The target is the DafA protein from Desulfovibrionaceae.

Target sequence: MEIKHIVIAGSLPARSERLSLAQVQELTGLDSAVVGELIELGWITPERTTSEAFLFRSRDVYRLRKLDRIKRDFELPLLGASIVVDLLERIEYLEGKVNELHRLL

Starting nanobody, numbered sequentially along the chain: EVQLVESGGGLVQPGGSLRLSCAASGFTFSFNYMSWVRQAPGKGLEWVATIGPFTFSTDYVDSVKGRFTISRDNAKKSLYLQMNSLRAEDTAVYYCAKGGYYPGNRPYRGQGTLVTVSS

This is the structural model for those sequences.
């Protein structure tokens, strides 16, 4: 029996898995030049469709918001903020592995 | 000036393996994201994989996940792509690129190394 079919939002689309550049800018407040620099840097790797449009994942928005907050709060250049976010993500990953190992002991 | 020299391509049967290498010079390799991109005959460039400089975080195009492994050696200024379970669809010229890739961007890349997967 499957009970996970929620009807309440059946007529509304789920949060999009793919976002246009315009949607990313709207959700993050970042201009296209900043997003473009992060793409050129390789920090974000959006998908490309047949129409040459960039498609971003929802995780890219969360990462961009985190980067913007860190950049502002610590007055970092863009590269520095990107490195901090990368290291935070690594810490989260490693903490997850430690918690997993604790459950096995 | 930026120089990237790819090697390790060749002819291989489906299901086989190859390891590509890229020697980098002319920039601070250890500070840069690095990518592999490929171009199949008659097609445009396609992003394959990217690896970060400090945490070695990786990302792959879906079609190669689980089969390809990107890696780097900052001391040797070298980038690698281990390709396993090769398919005919992987036939392409493979390029090492500095930074990320998107169509219309002209990233620094080498001359490429040809990988042919054919029975």
């Amino acid at each position: 029996m499957e009970i996970k079919h929620i009807v309440i939002a059946g007529s509304l689309p789920a949060r999009s898995e793919r976002l246009s550049l315009a949607q990313v800018q709207e959700l993050t407040g970042l201009d296209s030049a900043v997003v473009g620099e992060l793409i050129e840097l390789g920090w974000i790797t959006p998908e490309r469709t047949t129409s040459e449009a960039f498609l971003f994942r929802s995780r890219d928005v969360y990462r961009l918001r985190k980067l913007d907050r860190i950049k502002r709060d610590f007055e970092l250049p863009l590269l520095g903020a990107s490195i901090v976010v990368d290291l935070l993500e690594r810490i989260e990953y490693l903490e997850g592995k430690v918690n997993e190992l604790h459950r096995l002991l | 000036e930026v120089q990237l020299v790819e090697s390790g391509g060749g002819l291989v049967q489906p299901g086989g393996s190859l390891r590509l290498s890229c020697a980098a010079s002319g920039f601070t390799f250890s500070f840069n994201y690095m990518s592999w991109v490929r171009q199949a005959p008659g097609k445009g460039l396609e992003w394959v994989a990217t690896i970060g400089p400090f945490t070695f975080s990786t990302d792959y195009v879906d079609s190669v996940k689980g089969r390809f492994t990107i890696s780097r050696d900052n001391a040797k200024k070298s980038l690698y792509l281990q390709m396993n379970s090769l398919r005919a669809e992987d036939t392409a010229v493979y390029y090492c690129a500095k930074g990320g890739y998107y169509p219309g961007n002209r990233p620094y890349r080498g001359q490429g190394t040809l990988v042919t997967v054919s029975s």

Every structure and binding outcome here comes from computation, not from experiment.

## Mutant 1: Tyr101Ala

The binder's Tyr101, in CDR3, makes no lasting contact with the target. What does Tyr101Ala do to binding?

Prediction: It improves binding, and this mutant becomes the incumbent, the design to beat. Ala101 makes no lasting contact either, but neighboring Tyr102 leaves target Glu40 to lie against Arg48 and hydrogen-bond to the Pro46 backbone. Binder Pro103 loses its backbone hydrogen bond to target Arg48. Removing the ring may let the loop settle differently.

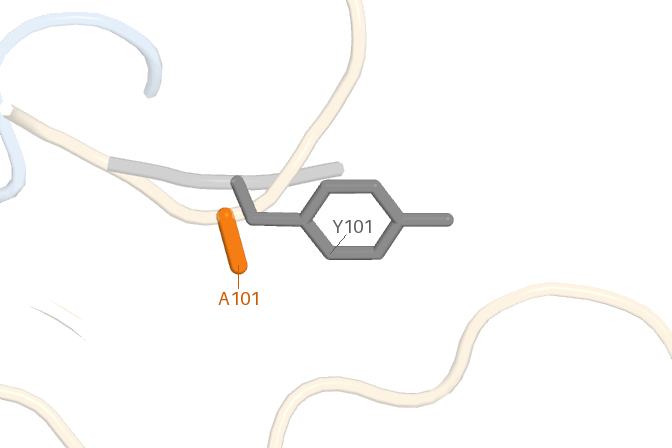
Tyr101Ala, with the old side chain gray and the new one orange; target residues, blue in other close-ups, are too distant to draw. The close-ups each come from a single predicted structure, whose polar contacts are dashed; the text counts only contacts that most of the models share.

## Mutant 2: Gly100Asp

Gly100, in CDR3, shares a backbone-to-backbone hydrogen bond with target Glu40. If built, would Gly100Asp beat the incumbent?

Prediction: Probably not; it falls far short. No reliable binding arrangement emerges. Such a close backbone approach may leave no room for a side chain.

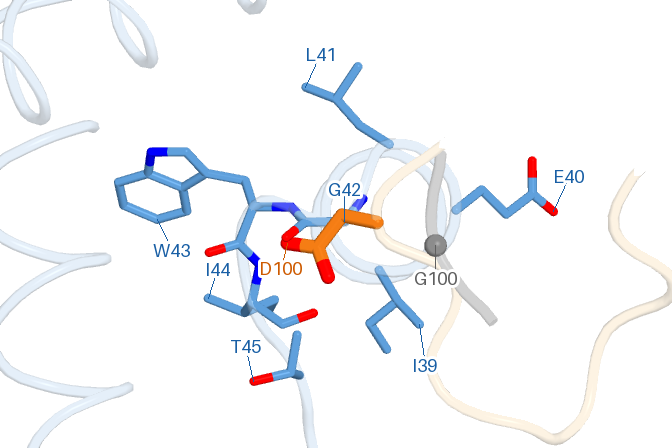
Gly100Asp overlaid on the incumbent's pose, beside target residues Ile39 through Thr45.

## Mutant 3: Phe31Ile and Asn32Ala

Neither of these CDR1 residues touches the target consistently. Could Phe31Ile with Asn32Ala weaken the interaction?

Prediction: Unlikely; the pair should strengthen it, and both swaps are kept. The new residues also lack consistent contacts, and binder Tyr102 loses its hydrogen bond to target Pro46. The contacts do not explain the gain, and neither swap can be credited alone.

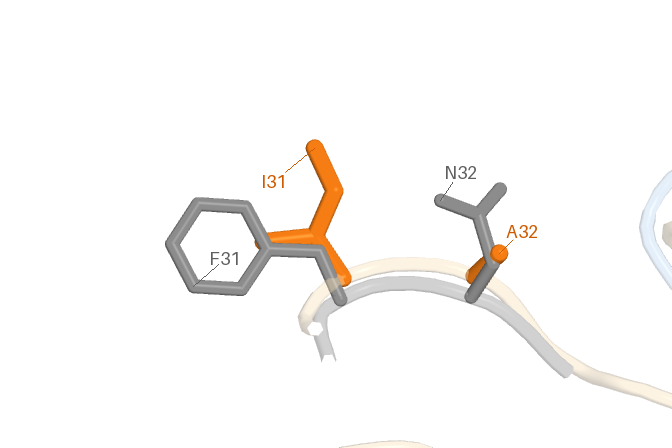
Phe31Ile and Asn32Ala, with no target residue near enough to draw.

## Mutant 4: Tyr33Leu

Tyr33, in CDR1, rests against target Leu41, Gly42 and Trp43 and hydrogen-bonds to Asp86. True or false: Tyr33Leu makes a weaker binder?

Prediction: True, much weaker. The binder cannot be placed with confidence. Leucine is hydrophobic but lacks the flat ring and hydroxyl that probably suit this site.

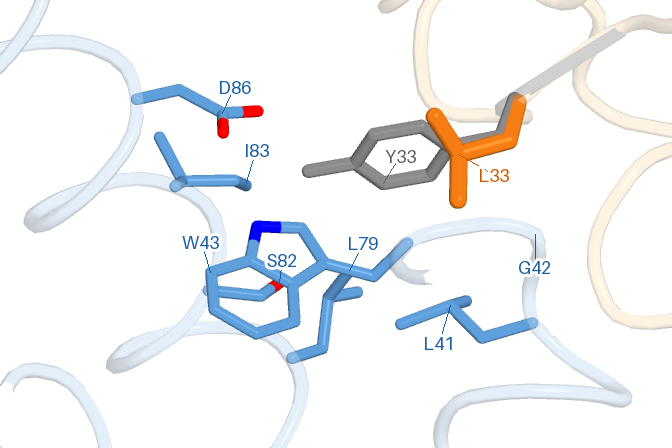
Tyr33Leu overlaid on the incumbent's pose, near target Leu41, Gly42, Trp43 and Asp86.

## Mutant 5: Gly99Arg

Gly99, in CDR3, grazes target Glu40, Leu41 and Gly42. Is Gly99Arg enhancing, neutral or detrimental for affinity?

Prediction: Strongly detrimental. No convincing complex emerges. A long, charged side chain may crowd the loop or disturb a shape that depends on glycine.

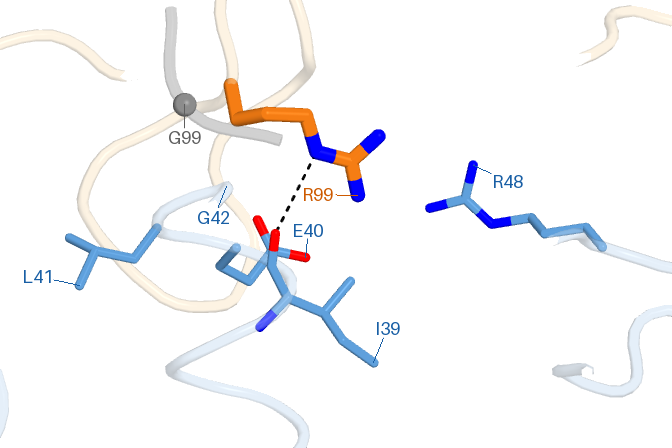
Gly99Arg with target Ile39, Glu40, Leu41, Gly42 and Arg48.

## Mutant 6: Phe54Leu

Phe54, in CDR2, leans on Ile83 in a target helix. How does Phe54Leu affect binding?

Prediction: It has little effect, and the incumbent stays. Leu54 only brushes target Ile83, which suggests that the ring contributes little.

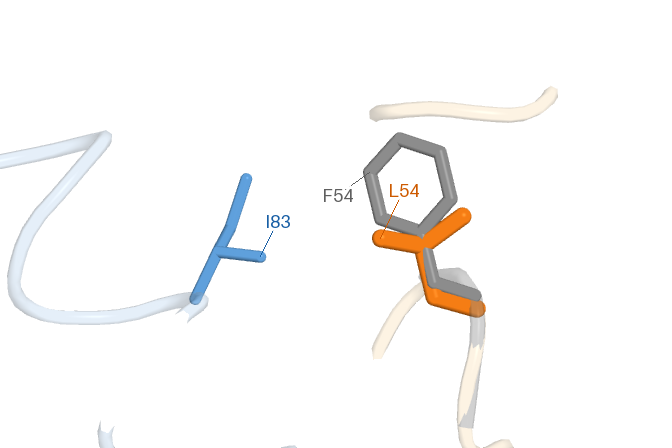
Phe54Leu beside target Ile83.

## Mutant 7: Asp59Gln and Tyr102Gln

Asp59, in CDR2, hydrogen-bonds to target Thr45 and forms salt bridges with Arg57 and Arg59. Binder Tyr102 lies against target Ile39, Arg48 and Phe54. Would Asp59Gln with Tyr102Gln outperform the incumbent?

Prediction: Probably not; it trails by a wide margin. Gln59 touches target Thr45 without the hydrogen bond or salt bridges, while Gln102 retains target Ile39 and Phe54 but loses Arg48. Binder Pro103 now meets that arginine, and binder Phe54 replaces Thr55 against target Leu87. The lost charge, the lost ring or both could be responsible.

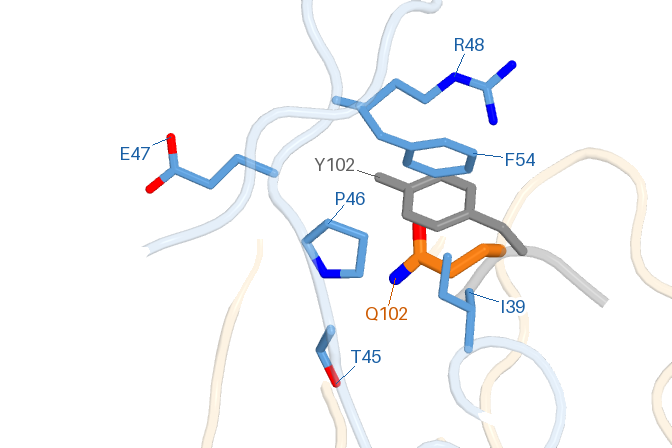
Tyr102Gln among target residues including Ile39, Arg48 and Phe54.

## Mutant 8: Thr50Asp and Gly104Glu

Thr50, in CDR2, sits against target Thr45, and Gly104, in CDR3, skims target Glu40. Might Thr50Asp with Gly104Glu weaken binding?

Prediction: Yes, severely. The binder adopts a different pose, with salt bridges from its Asp50 to target Arg69 and from its Glu104 to target Arg59. One or both new charges may fit the original arrangement poorly, and the new ion pairs apparently do not compensate.

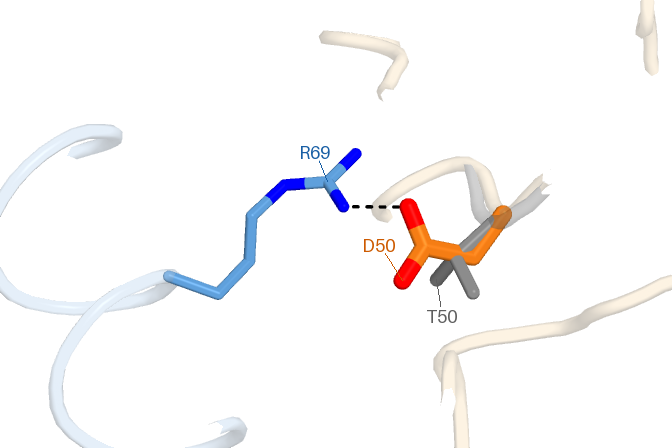
Thr50Asp and target Arg69, with the incumbent overlaid on the mutant's pose.

## Mutant 9: Pro103Asp

Pro103, in CDR3, makes only glancing contact with target Glu40. True or false: Pro103Asp weakens the binder?

Prediction: True, it becomes weaker. Asp103 puts a negative charge near target Glu40. Repulsion is a likely cause, and the decline comes even though binder Tyr102 regains its hydrogen bond to target Pro46.

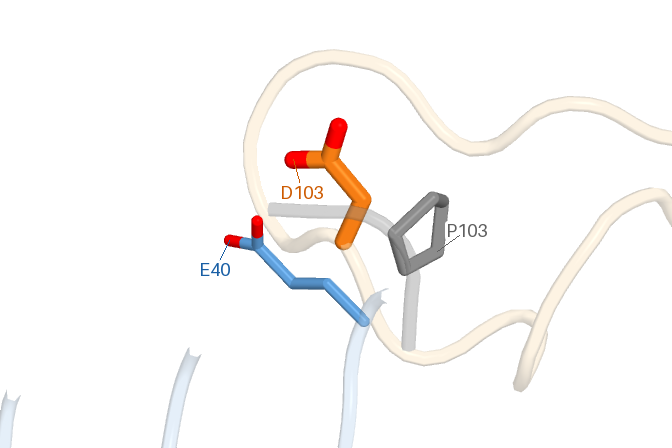
Pro103Asp beside target Glu40.

## Mutant 10: Asp59Thr and Pro103Ala

Binder Asp59 engages target Thr45, Arg57 and Arg59, while binder Pro103 grazes target Glu40. Is Asp59Thr with Pro103Ala enhancing, neutral or detrimental?

Prediction: Highly detrimental. Thr59 preserves the hydrogen bond to target Thr45 but loses the salt bridges, and Ala103 settles against target Glu40. The missing charge is a plausible cause, although this mutant does not separate the swaps.

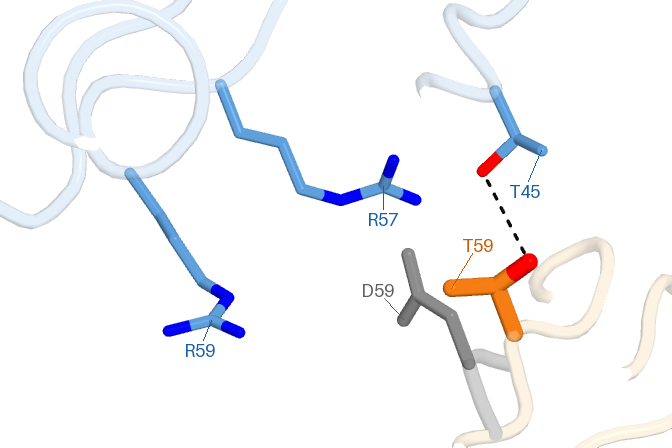
Asp59Thr with target Thr45, Arg57 and Arg59.

## Mutant 11: Gly100Pro

The backbones of binder Gly100 and target Glu40 are hydrogen-bonded. What does Gly100Pro mean for binding?

Prediction: It greatly impairs binding. No dependable pose is found. Proline has no backbone amide hydrogen to donate and restricts the loop's shape, and either property could spoil this close approach.

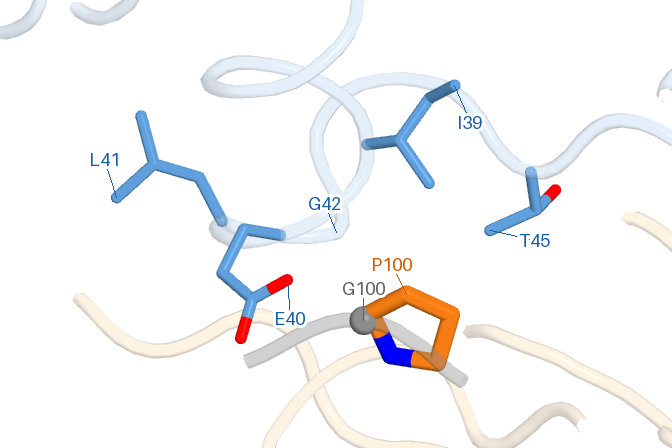
Gly100Pro with target Ile39 through Gly42 and Thr45.

## Mutant 12: Tyr102Trp

Tyr102, in CDR3, contacts target Ile39, Arg48 and Phe54. Would a Tyr102Trp mutant bind better than the incumbent?

Prediction: Most likely, yes, and it becomes the new incumbent. Trp102 keeps those contacts and adds a hydrogen bond to the backbone of target Pro46. The larger ring probably covers this patch more fully. The hydrogen bond may not be the whole reason, since mutant 3 improves while losing a bond to the same backbone.

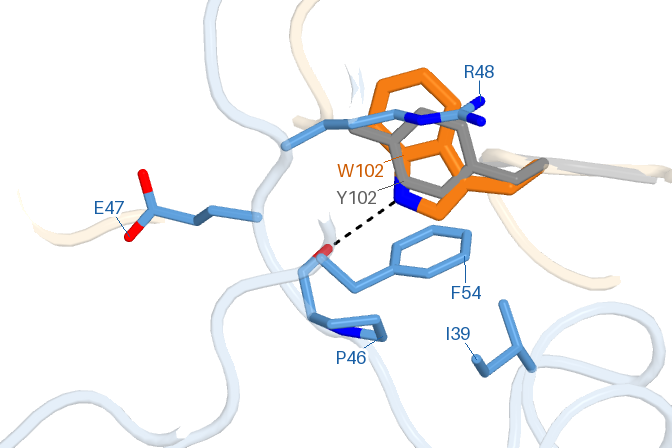
Tyr102Trp with target Ile39, Pro46, Glu47, Arg48 and Phe54.

## Mutant 13: Trp102Ser

Binder Trp102 spans target Ile39, Arg48 and Phe54 and hydrogen-bonds to Pro46. Could Trp102Ser weaken the interaction?

Prediction: Yes, by a lot. Ser102 gives up those contacts and just brushes target Glu40, although binder Pro103 picks up target Arg48. Serine is probably too small and polar to cover the patch.

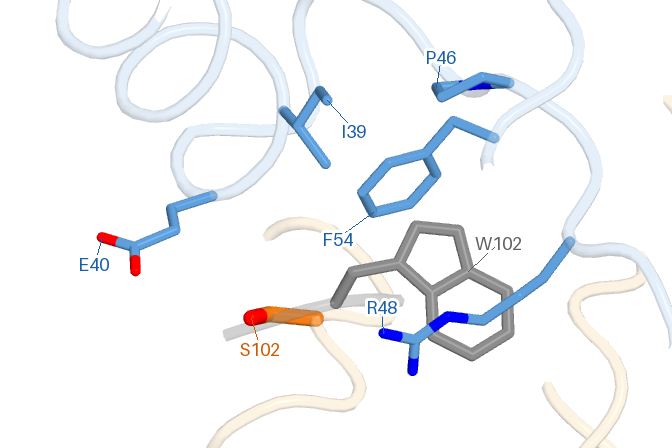
Trp102Ser with target Ile39, Glu40, Pro46, Arg48 and Phe54.

## Mutant 14: Tyr33Arg and Gly100Val

Binder Tyr33 contacts target Leu41, Gly42, Trp43 and Asp86, and binder Gly100 bonds to the target's Glu40 backbone. True or false: Tyr33Arg with Gly100Val reduces affinity?

Prediction: True, and sharply. The binder finds no trustworthy placement. Other swaps at each position fare badly alone, so either the missing aromatic ring or valine's added bulk might suffice.

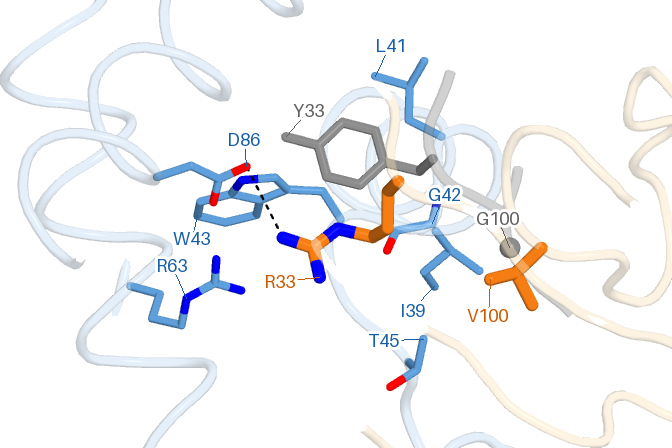
Tyr33Arg and Gly100Val among target residues including Leu41, Gly42, Trp43 and Asp86.

## Mutant 15: Phe54Leu

In the incumbent that now carries Trp102, binder Phe54 still rests on target Ile83. What does Phe54Leu do to binding here?

Prediction: Essentially nothing, so Phe54 stays. Leu54 also rests on target Ile83, suggesting that either hydrophobic side chain serves.

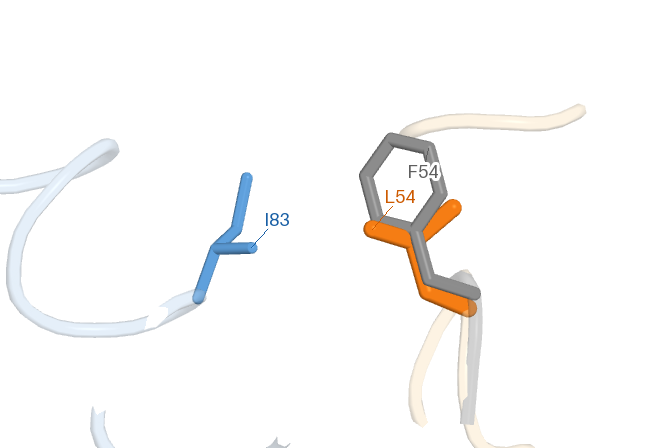
Phe54Leu next to target Ile83.

## Mutant 16: Asp59Glu and Gly100Lys

Binder Asp59 pairs with target Arg57 and Arg59 and hydrogen-bonds to Thr45, while binder Gly100 holds the target's Glu40 backbone. Would Asp59Glu with Gly100Lys beat the incumbent?

Prediction: Probably not; it lands far behind. No well-defined complex emerges. Glutamate preserves the charge, and the single swaps at position 100 make lysine the likelier cause, but whether Glu59 is tolerated remains unknown.

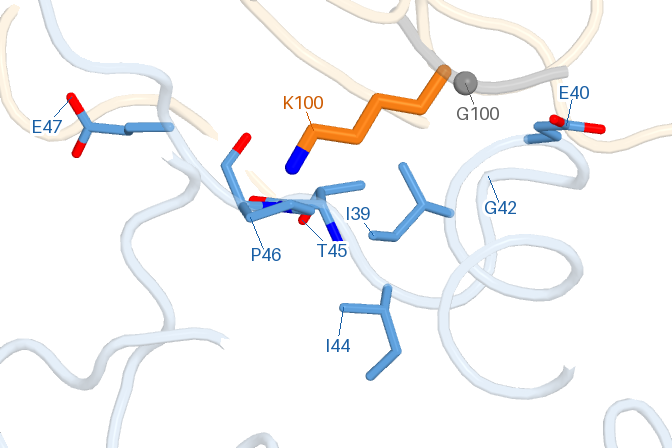
Gly100Lys overlaid on the incumbent's pose, near target residues including Ile39, Glu40, Gly42 and Thr45.

## Mutant 17: Phe54Leu and Asp59Gly

In CDR2, Phe54 touches target Ile83, and Asp59 engages target Thr45, Arg57 and Arg59. Is Phe54Leu with Asp59Gly enhancing, neutral or detrimental?

Prediction: Very detrimental. Leu54 still meets target Ile83, but Gly59 has no lasting contact. Binder Trp102 loses its hydrogen bond to target Pro46, and binder Asp62 gains a salt bridge to target Arg57. Because Phe54Leu alone is neutral, losing Asp59 is the likely cause.

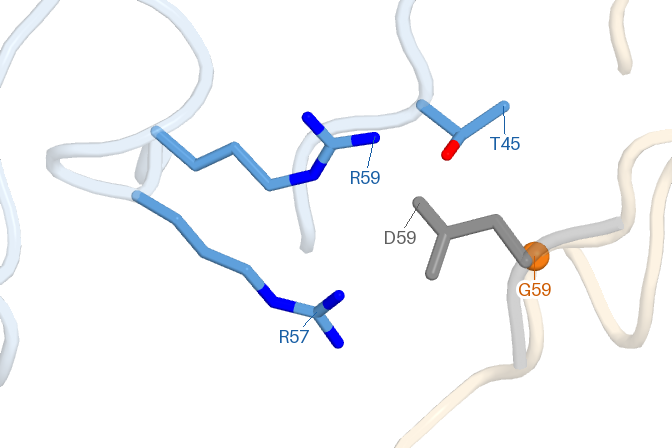
Asp59Gly with target Thr45, Arg57 and Arg59.

## Mutant 18: Gly104Phe

Gly104, in CDR3, lightly touches target Glu40. Could Gly104Phe weaken binding?

Prediction: Unlikely; binding should stay similar, and the incumbent is retained. Phe104 makes no consistent contact, while binder Pro103 settles against target Glu40. The ring seems to be tolerated because it lies outside the interface.

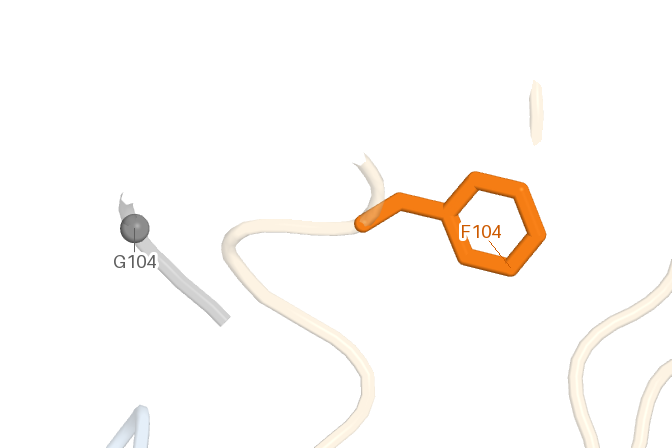
Gly104Phe, with the incumbent overlaid on the mutant's pose and no target residue near enough to draw.

## Mutant 19: Thr50Glu

Thr50, in CDR2, lies against target Thr45. True or false: Thr50Glu makes a weaker binder?

Prediction: True, far weaker. The pose changes, and Glu50 forms a salt bridge with target Arg69, as Asp50 does in mutant 8. An acid at position 50 appears sufficient to upset the original arrangement.

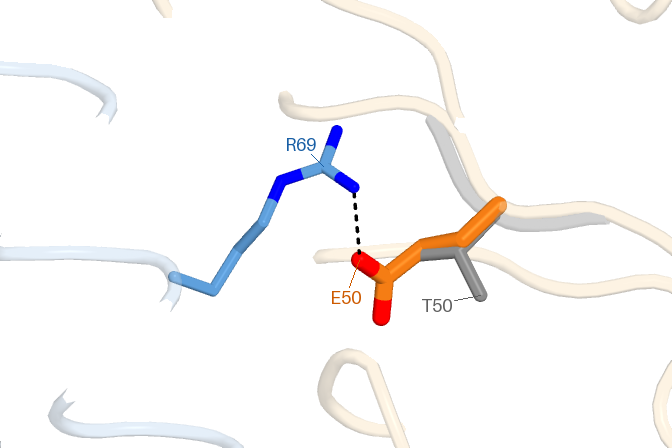
Thr50Glu and target Arg69, with the incumbent overlaid on the mutant's pose.

## What the predictions favor

The best design is mutant 12, which carries Phe31Ile, Asn32Ala, Tyr101Ala and Tyr102Trp. It is predicted to bind far better than the start, with moderate confidence in the modelled interface.

Final sequence: EVQLVESGGGLVQPGGSLRLSCAASGFTFSIAYMSWVRQAPGKGLEWVATIGPFTFSTDYVDSVKGRFTISRDNAKKSLYLQMNSLRAEDTAVYYCAKGGAWPGNRPYRGQGTLVTVSS

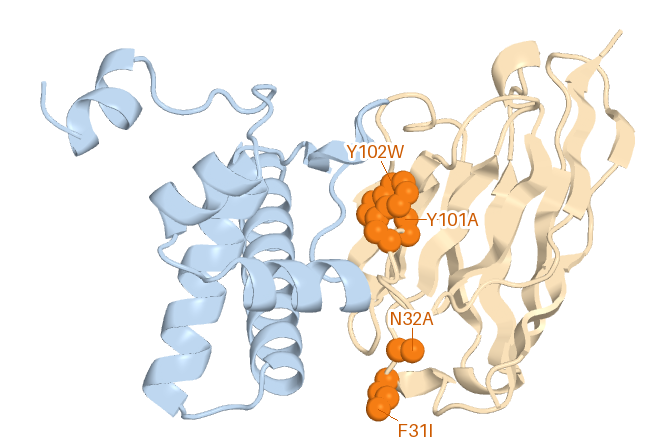
The final complex, with the target pale blue, the binder pale orange and side chains that differ from the start as orange spheres.

The predictions favor a binder built around Tyr33, Asp59, Gly100 and Trp102. Tyrosine at 33 offers a ring to target Leu41, Gly42 and Trp43 and a hydroxyl to Asp86. Aspartate at 59 supplies a negative charge for target Arg57 and Arg59 and a hydrogen bond to Thr45. Glycine at 100, with another at 99, appears to let CDR3 approach the target backbone at Glu40. Position 102 does best with a large aromatic against target Ile39, Arg48 and Phe54, with tryptophan ahead of tyrosine.

Around this core, the predictions favor threonine at 50, alanine at 101, and Ile31 together with Ala32. They accept phenylalanine or leucine at 54, and glycine or phenylalanine at 104. They argue against replacing Tyr33, Gly99 or Gly100, removing the charge at 59, putting a small polar residue at 102, and placing an acid at 50 or 103.